# Working through an Fv interface with UPF0248 protein AKJ54_00065

The target is the archaeal UPF0248 protein AKJ54_00065, or possibly one domain of it: MGPKDVLDKLKWHPDYEIDKAKVKIVHRGKTKSQRTIRGENILELGSGFMKIRRGNKTVKIPYHRVLKIENSKGVIWRKES

The starting binder is an antibody Fv: VH: QVQLQESGPGLVKPSETLSLTCTVSGFSSDISIFHWVRQAPGKGLEWLGVITTKGETAYNTPFTSRLTISVDTSKNQFSLKLSSVTAADTAVYYCAREDFRPFDHWGQGTLVTVSS VL: EIVLTQSPDFQSVTPKEKVTITCRASQSAGAFLHWYQQKPDQSPKLLIKHIDESASGIPSRFSGSGSGTDFTLTINSLEAEDAATYYCQQTKPWPLTFGQGTKLEIK

Computed backbone of the complex, before any changes:
């Protein structure tokens, strides 16, 4: 049950519940910092990546970089450590 | 490539039920989301409702008492029934696929006239 | 419910001119504002998604801009084939809504 499956469940909702989600990712390459993507900035859920709006750009984030997904009810998915 | 085609009777009598089918070809096995939209002659676009391939639905508020949208995944079809029609329901009816928000594919539309 | 108001309702334009169509939302639509082109007797076709992203196969003369409640579709050098009605659509909350349309006619 990967993060795509959780996000797919959120995208179908009467009020687009995905907009209320927060998706924490690892920021690769530099110092392995963490970033939070607001669900309202998710533009596409592809098979291996999600596409997000970041300022005036779109960026593809592979699902394996996802650490945690939470919404108004709390944490709804977390990568095991 | 996804293609959608509306089909159904072009003429419906007042007070009867308008029934349309959208046949979908070329779609994947993932959850898909489809919409019905209509356009009265010379007027703008009006969203009617949505269905997923799992049968989950939502309807625009004016239509909640009259509209039923259903899906038959074995035939790659989804359907619209609008009961108790009047002349105000005369429109071109479109089915459309949502690509996570925008409607990226539309059927060609079918005119339904409500007249005695 | 978010009401989308387009301006103008109708515009008669000359080829090669720049055309600007606006869409104003009654409350914020975020990035979930899309534009469609509908030529006479045809179904709508997606032009611009998420404010400013061109859909596949759309000529570069079409562009979108805006934020929140104020959005613009621009056609930088109008061609005769662009005679159509243009609709904005918001997909932030249900019910999904469309603007009333802007009809462009070629002189």
């Amino acid at each position: 049950m990967g993060p795509k499956d959780v996000l797919d469940k959120l995208k179908w909702h009467p009020d687009y519940e995905i907009d209320k989600a927060k998706v924490k990712i690892v920021h690769r390459g530099k110092t392995k910092s963490q970033r939070t993507i607001r669900g309202e900035n998710i533009l596409e859920l592809g098979s291996g990546f999600m596409k997000i709006r970041r300022g005036n750009k779109t960026v593809k984030i592979p699902y394996h970089r996802v650490l945690k997904i939470e919404n108004s009810k709390g944490v709804i998915w977390r990568k095991e450590s | 490539q996804v293609q959608l085609q509306e089909s159904g009777p072009g003429l419906v009598k007042p007070s009867e039920t308008l029934s349309l089918t959208c046949t979908v070809s070329g779609f994947s096995s993932d959850i898909s989301i489809f919409h019905w939209v209509r356009q009265a002659p010379g007027k703008g676009l009006e969203w009617l409702g949505v269905i997923t391939t799992k049968g989950e639905t939502a309807y625009n508020t004016p239509f909640t008492s009259r509209l039923t949208i259903s899906v038959d995944t074995s035939k790659n079809q989804f359907s619209l029934k609008l009961s108790s029609v009047t002349a105000a329901d005369t429109a071109v009816y479109y089915c459309a696929r949502e690509d996570f928000r925008p409607f990226d594919h539309w059927g060609q539309g079918t005119l339904v006239t409500v007249s005695s | 419910e978010i009401v989308l108001t387009q301006s103008p309702d109708f515009q008669s334009v000359t080829p090669k001119e720049k055309v600007t169509i606006t869409c104003r939302a009654s409350q914020s639509a975020g990035a979930f504002l899309h534009w469609y082109q509908q030529k006479p007797d045809q179904s709508p076709k997606l032009l611009i998604k998420h404010i400013d992203e061109s859909a596949s196969g759309i000529p570069s003369r079409f562009s979108g801009s805006g934020s929140g409640t104020d959005f613009t579709l621009t056609i930088n050098s109008l061609e005769a084939e662009d005679a159509a009605t243009y609709y904005c659509q918001q997909t932030k909350p249900w019910p999904l809504t469309f603007g009333q349309g802007t009809k462009l006619e070629i002189k």

The site has two neighboring regions. One includes Lys11, Trp12, Pro14, Ile18 and Asp19, which lie in helical segments. The other runs from loop residue Ile42 into a strand carrying Leu43, Glu44 and Leu45, with Arg53 nearby. Binder residues are marked VH or VL, and numbering is sequential along each chain. All structures and changes in binding here are computed from predicted interfaces, and none is measured. Each candidate is compared with the baseline, the best design up to that point.

## CDR-L3 and CDR-H1 beside the helical region

The first candidate, VL K92R in CDR-L3, ranks about level with the starting design. VL Lys92 only grazes target Tyr16, and arginine grazes both Tyr16 and Asp19. Keeping a long, positive side chain at this edge seems to change little, and the swap is not kept.

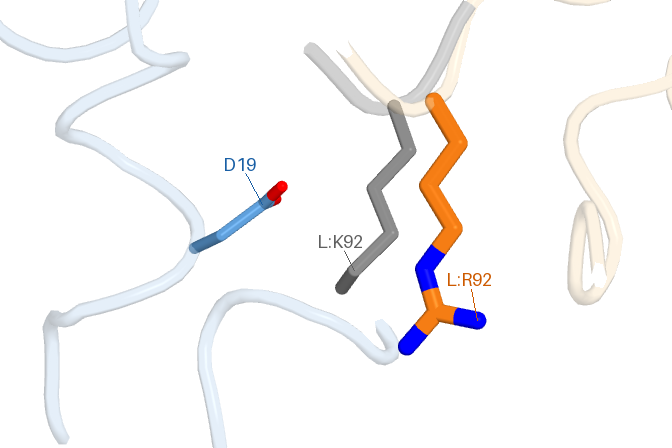
VL K92R near target Asp19, with the old side chain in gray, the new one in orange and the target in blue. Only one of the repeated predictions is pictured each time, with dashes for its possible hydrogen bonds; a bond that most other predictions lack is treated as absent in the text.

VH I33V in CDR-H1 also leaves the ranking essentially unchanged. Isoleucine and valine both rest against target Trp12, so the smaller branched side chain appears sufficient for that contact. The baseline keeps VH Ile33.

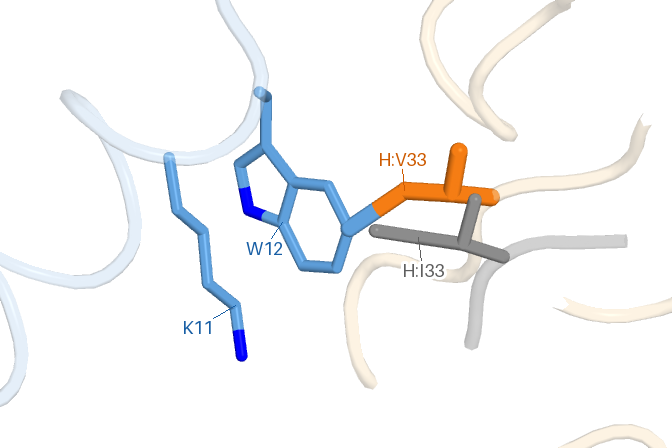
VH I33V beside target Lys11 and Trp12.

## CDR-H3 and the surrounding loops

Combining VH E56G in CDR-H2 with VH F100L in CDR-H3 gives a candidate that ranks far worse. In the baseline, VH Glu56 lies against target Trp12 and hydrogen-bonds to it. VH Phe100 spans both regions of the target, touching Lys11, Ile18 and the stretch from Ile42 to Leu45. Glycine removes a side chain and loosens the backbone, while leucine stays hydrophobic with less reach. The candidate cannot be placed reliably on the target, and the effects of the two swaps cannot be separated.

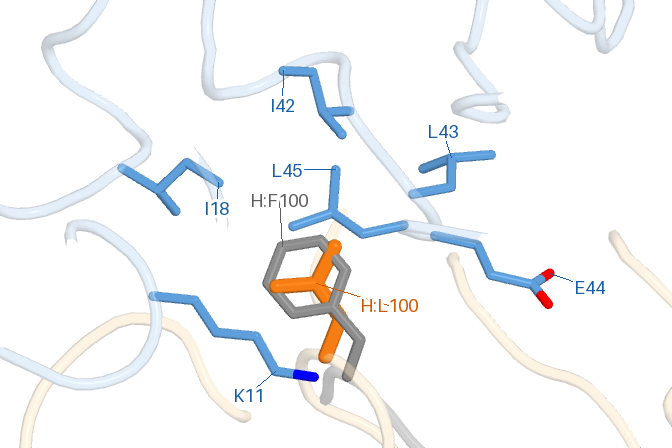
VH F100L among target Lys11, Ile18 and Ile42 through Leu45.

With VH T52N in CDR-H2 and VL A31I in CDR-L1, the design ranks worse. VH Thr52 sits against target Trp12, and VL Ala31 just reaches target Arg53. The swaps put a more polar group by the indole ring and more bulk by the arginine. Either might matter, but the new binding geometry is too uncertain to show what happens.

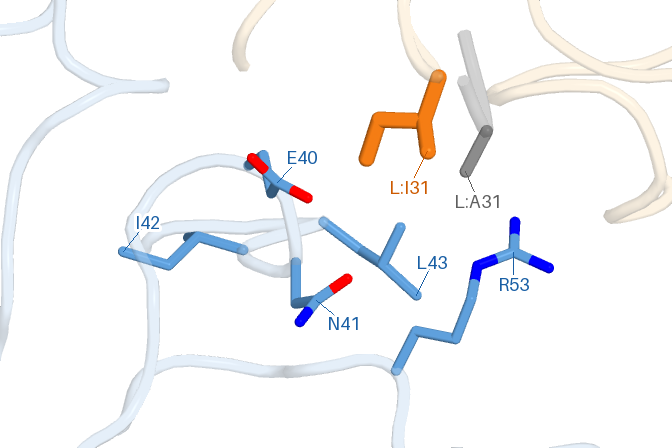
VL A31I near target Glu40, Asn41, Ile42, Leu43 and Arg53.

The next candidate pairs VH F100L with VL W94L in CDR-L3, and it ranks far worse. VL Trp94 normally covers target Trp12, Pro14 and Tyr16. A broad indole suits such aromatic and proline rings, and leucine offers them much less surface. That is a plausible cost, though CDR-H3 changes too and no dependable complex emerges.

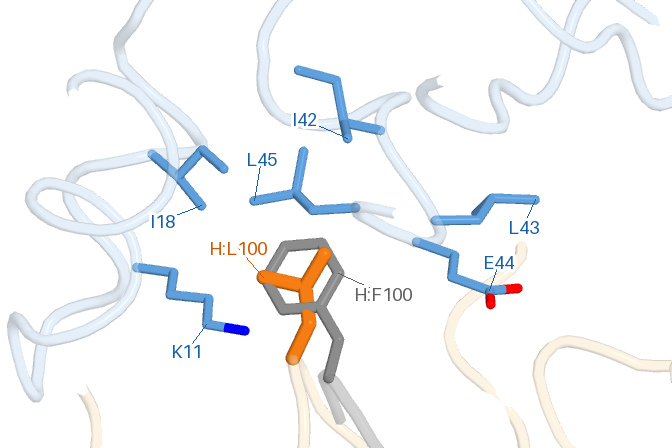
VH F100L with target Lys11, Ile18, Ile42, Leu43, Glu44 and Leu45.

Two swaps within CDR-L3, VL K92Y and W94Q, likewise rank far worse. Tyrosine removes a positive charge near target Tyr16, and glutamine puts a flexible polar chain where the indole meets target Trp12 and Pro14. The new contacts are uncertain. Losing VL Trp94 is common to this candidate and the previous one, which suggests that the ring matters without isolating its effect.

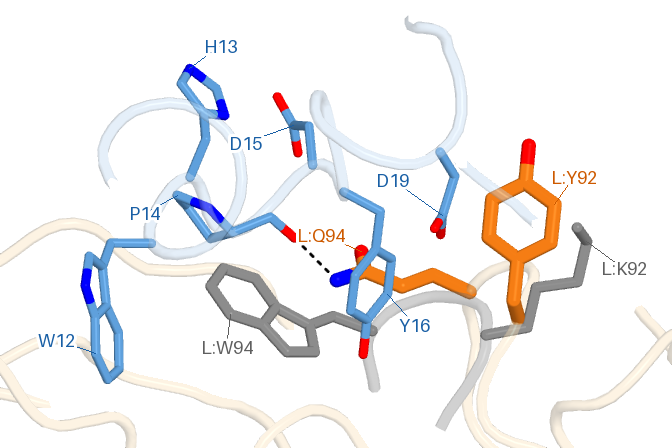
VL W94Q and K92Y beside target Trp12 through Tyr16 and Asp19.

VH F100I together with VL F32S in CDR-L1 ranks far worse as well. Isoleucine introduces branching next to the CDR-H3 backbone, where the phenyl ring had reached across the site. Serine removes a ring that lightly contacts target Glu40 and Ile42 and might also support nearby loops. Without a trustworthy model of the complex, both explanations remain guesses.

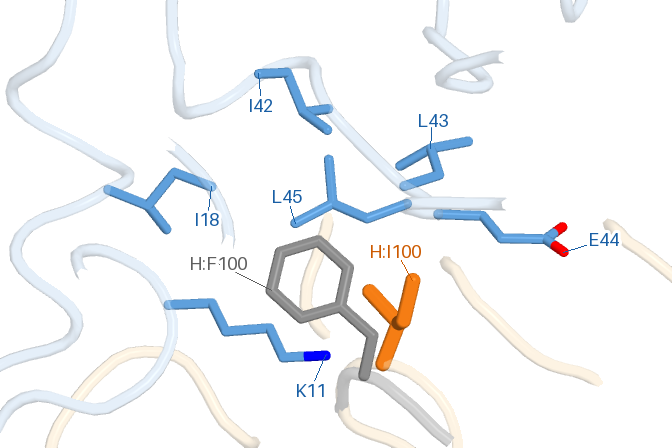
VH F100I laid onto the baseline pose, with target Lys11, Ile18 and Ile42 through Leu45.

A candidate carrying VH E56D and, in CDR-H3, VH R101H ranks worse. Aspartate keeps the charge of VH Glu56 but has less reach toward target Trp12. VH Arg101 lies along target Tyr16 and forms a salt bridge with Asp19, which a shorter, mostly neutral histidine would probably struggle to reproduce. The prediction settles on no clear arrangement, and the starting design is still the baseline.

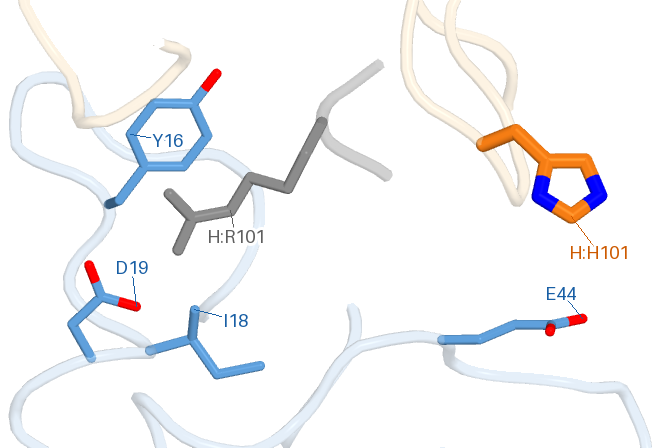
VH R101H laid onto the baseline pose, near target Tyr16, Ile18, Asp19 and Glu44.

## CDR-L2 at the strands and CDR-H2 at target Trp12

VH T52N returns, this time with VL E53I in CDR-L2, and the pair ranks better. VH Asn52 contacts target Trp12 as threonine did. VL Glu53 gives up a salt bridge with target Lys51, and the isoleucine settles against target Leu43. Covering an exposed leucine can be worth more than a solvent-exposed ion pair, so the VL swap is a plausible source of the gain, although neither swap is tested alone.

The Fv also shifts on the target. VH Arg101 leaves target Tyr16 and Asp19 to hydrogen-bond with the backbone of Lys11, and VL Trp94 loses its own contact with Tyr16. VH Asp99 comes close to target Glu44, a potentially unfavorable meeting of like charges. Both swaps carry forward into the new baseline.

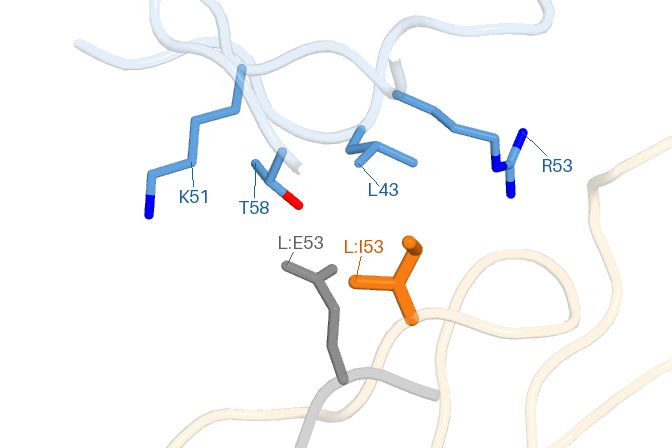
VL E53I with target Leu43, Lys51, Arg53 and Thr58.

## Around target Pro14 and Asp19

On this baseline, VL K92N alone ranks worse. In the shifted complex, VL Lys92 forms a salt bridge with target Asp19, whereas the shorter, neutral asparagine only brushes Pro14. Loss of the charge pair is the likely cost. That fits the earlier tolerance of arginine, which keeps the charge, and the lysine stays.

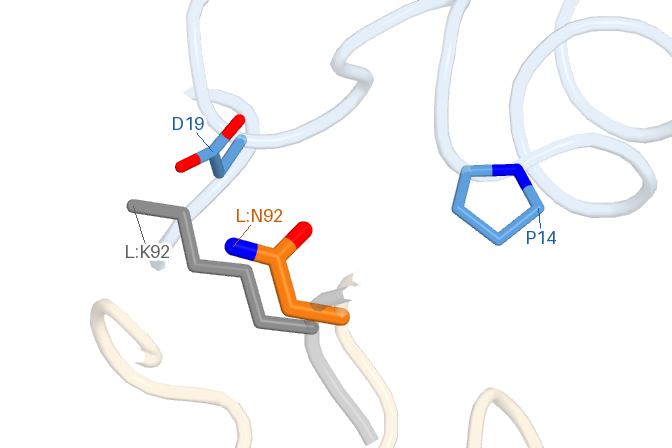
VL K92N near target Pro14 and Asp19.

The single swap VH E56S also ranks worse. VH Glu56 now leans on target Trp12 without its original hydrogen bond, while serine meets Pro14 as the Fv moves again. VH Arg101 regains its salt bridge with target Asp19 but loses the Lys11 backbone bond. VL Phe32 comes away from target Asp19, and VL Ile53 from target Leu43.

The length of glutamate may therefore help set the orientation of the whole Fv. The earlier candidates with glycine or aspartate here agree with that reading, though each carried a second swap. VH Glu56 is retained.

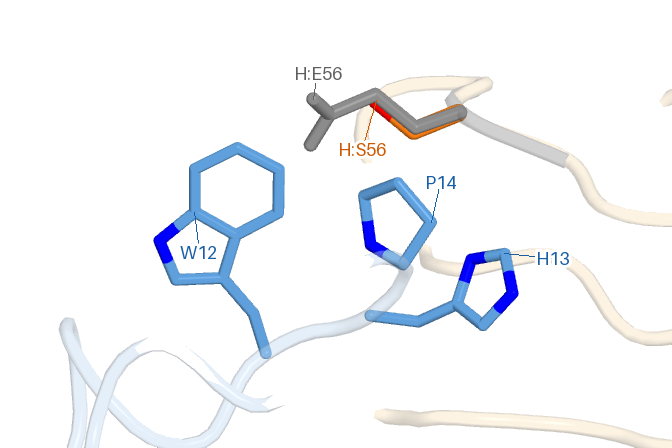
VH E56S by target Trp12, His13 and Pro14, with the old binder laid onto the new pose.

## The light-chain loops and CDR-H3 across the site

VL H50W in CDR-L2 plus VL W94L ranks far worse. VL His50 sits against target Leu43 and has a backbone hydrogen bond with target Arg53, while VL Trp94 now covers target Trp12, His13 and Pro14. Tryptophan may crowd the first spot as leucine underfills the second, but there is no reliable structure to confirm it. The baseline is unchanged.

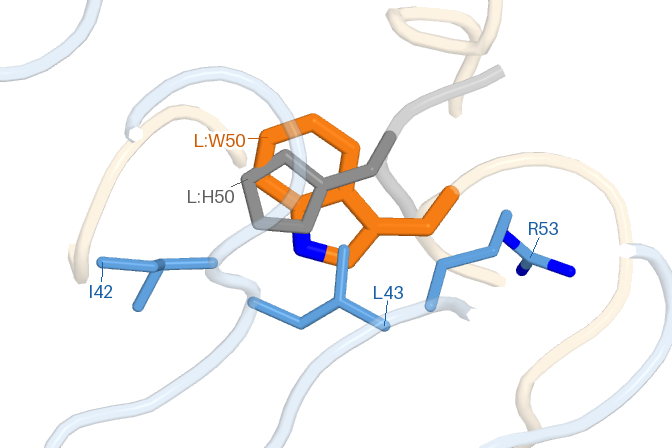
VL H50W next to target Ile42, Leu43 and Arg53.

Tried by itself, VH F100L ranks better and joins the baseline. Leucine keeps the contacts with target Ile42, Leu43, Glu44 and Leu45, and drops those that phenylalanine made with Lys11 and Ile18. A smaller, more flexible hydrophobe may fit this stretch more comfortably, although the contacts alone do not explain the gain.

The same swap appears in two candidates that rank far worse, so suspicion there moves toward its partners, VH E56G and VL W94L. Those candidates come from the starting design, however, and leucine could also depend on the shifted orientation.

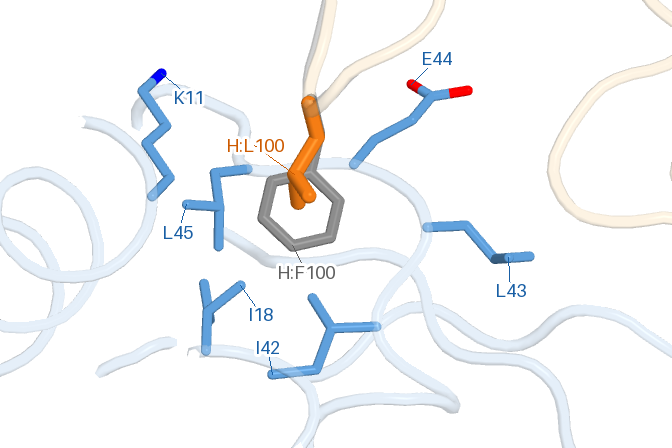
VH F100L shown with target Ile42 through Leu45, Lys11 and Ile18.

Adding VH R101T and the CDR-L2 swap VL D52L makes the design rank far worse. VH Arg101 reaches the backbone of target Lys11, and VL Asp52 pairs with target Arg53. Threonine is probably too short for the first interaction, and leucine has no charge for the second. The candidate's placement is unresolved, so either loss or both could be responsible. Neither swap is kept.

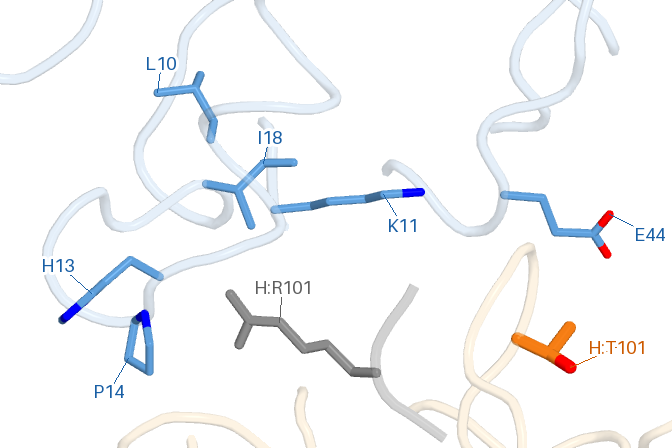
VH R101T laid onto the baseline pose, with target Leu10, Lys11, His13, Pro14, Ile18 and Glu44.

## The margins of CDR-H2 and CDR-L1

A candidate with VH T57A in CDR-H2 and VL L33F in CDR-L1 ranks better, and both swaps are kept. Threonine and alanine at VH 57 each make only glancing contact with target Trp12, and neither residue at VL 33 touches the target consistently. Direct contacts do not explain this result. An effect on loop shape or internal packing is possible, but neither swap can be credited separately.

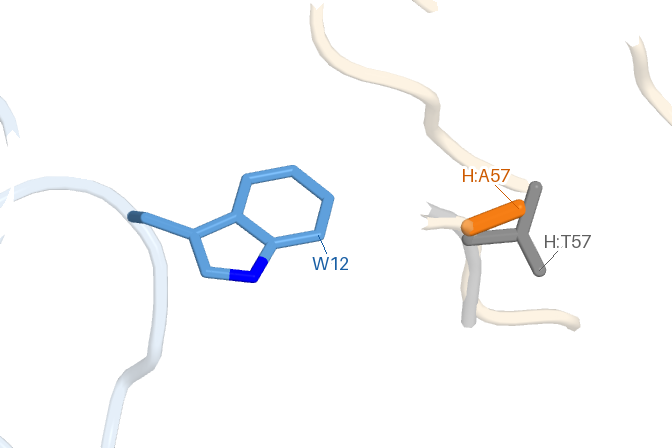
VH T57A near target Trp12.

## The whole interface

That candidate is the best overall, carrying VH T52N, T57A and F100L with VL L33F and E53I: VH: QVQLQESGPGLVKPSETLSLTCTVSGFSSDISIFHWVRQAPGKGLEWLGVINTKGEAAYNTPFTSRLTISVDTSKNQFSLKLSSVTAADTAVYYCAREDLRPFDHWGQGTLVTVSS VL: EIVLTQSPDFQSVTPKEKVTITCRASQSAGAFFHWYQQKPDQSPKLLIKHIDISASGIPSRFSGSGSGTDFTLTINSLEAEDAATYYCQQTKPWPLTFGQGTKLEIK

It ranks far better than the starting design, and its interface is predicted with confidence. Alongside the retained contacts, VH Ile31 meets target Asp8, VL Ile53 reaches target Thr58 as well as Leu43, and framework residue VL Lys49 forms a salt bridge with target Glu44.

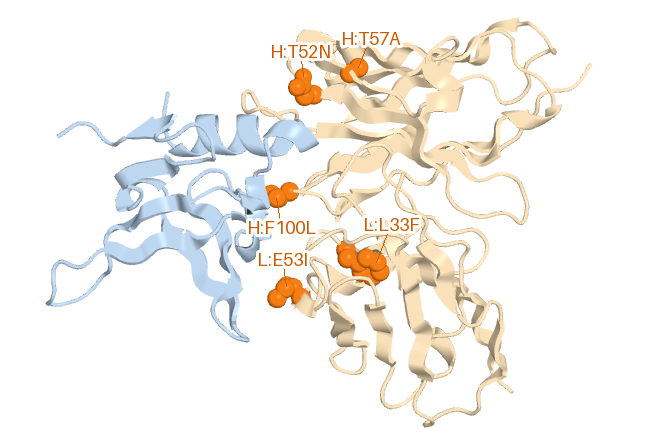
The final complex, with the target in pale blue, the binder in pale orange and the side chains that differ from the start as orange spheres.

## What this target wants from a binder

In the helical region, the predictions favor surrounding target Trp12 with VH Ile33, Val50, Asn52 and Glu56, plus a broad aromatic ring at VL 94 that also covers target His13 and Pro14. Valine serves about as well as isoleucine at VH 33 in the starting design. Along target Ile42 to Leu45, they favor medium-sized aliphatic side chains, with leucine at VH 100 and isoleucine at VL 53 beside the retained VL His50.

The preferred models surround this packing with polar contacts: a positive side chain at VL 92 for target Asp19, an acid at VL 52 for target Arg53, VL Lys49 for target Glu44, and a long hydrogen-bond donor at VH 101 for the backbone of target Lys11.

The clearest things to avoid in the predictions are shortening VH Glu56 and neutralizing VL Lys92, since a single swap tests each. Every candidate that replaces VL Trp94 ranks far worse, though always with another swap present. Replacing VH Arg101 or VL Ala31, Phe32, His50 or Asp52 also looks risky, with the same caveat: a pair that ranks poorly can still contain a swap that the predictions favor in another setting.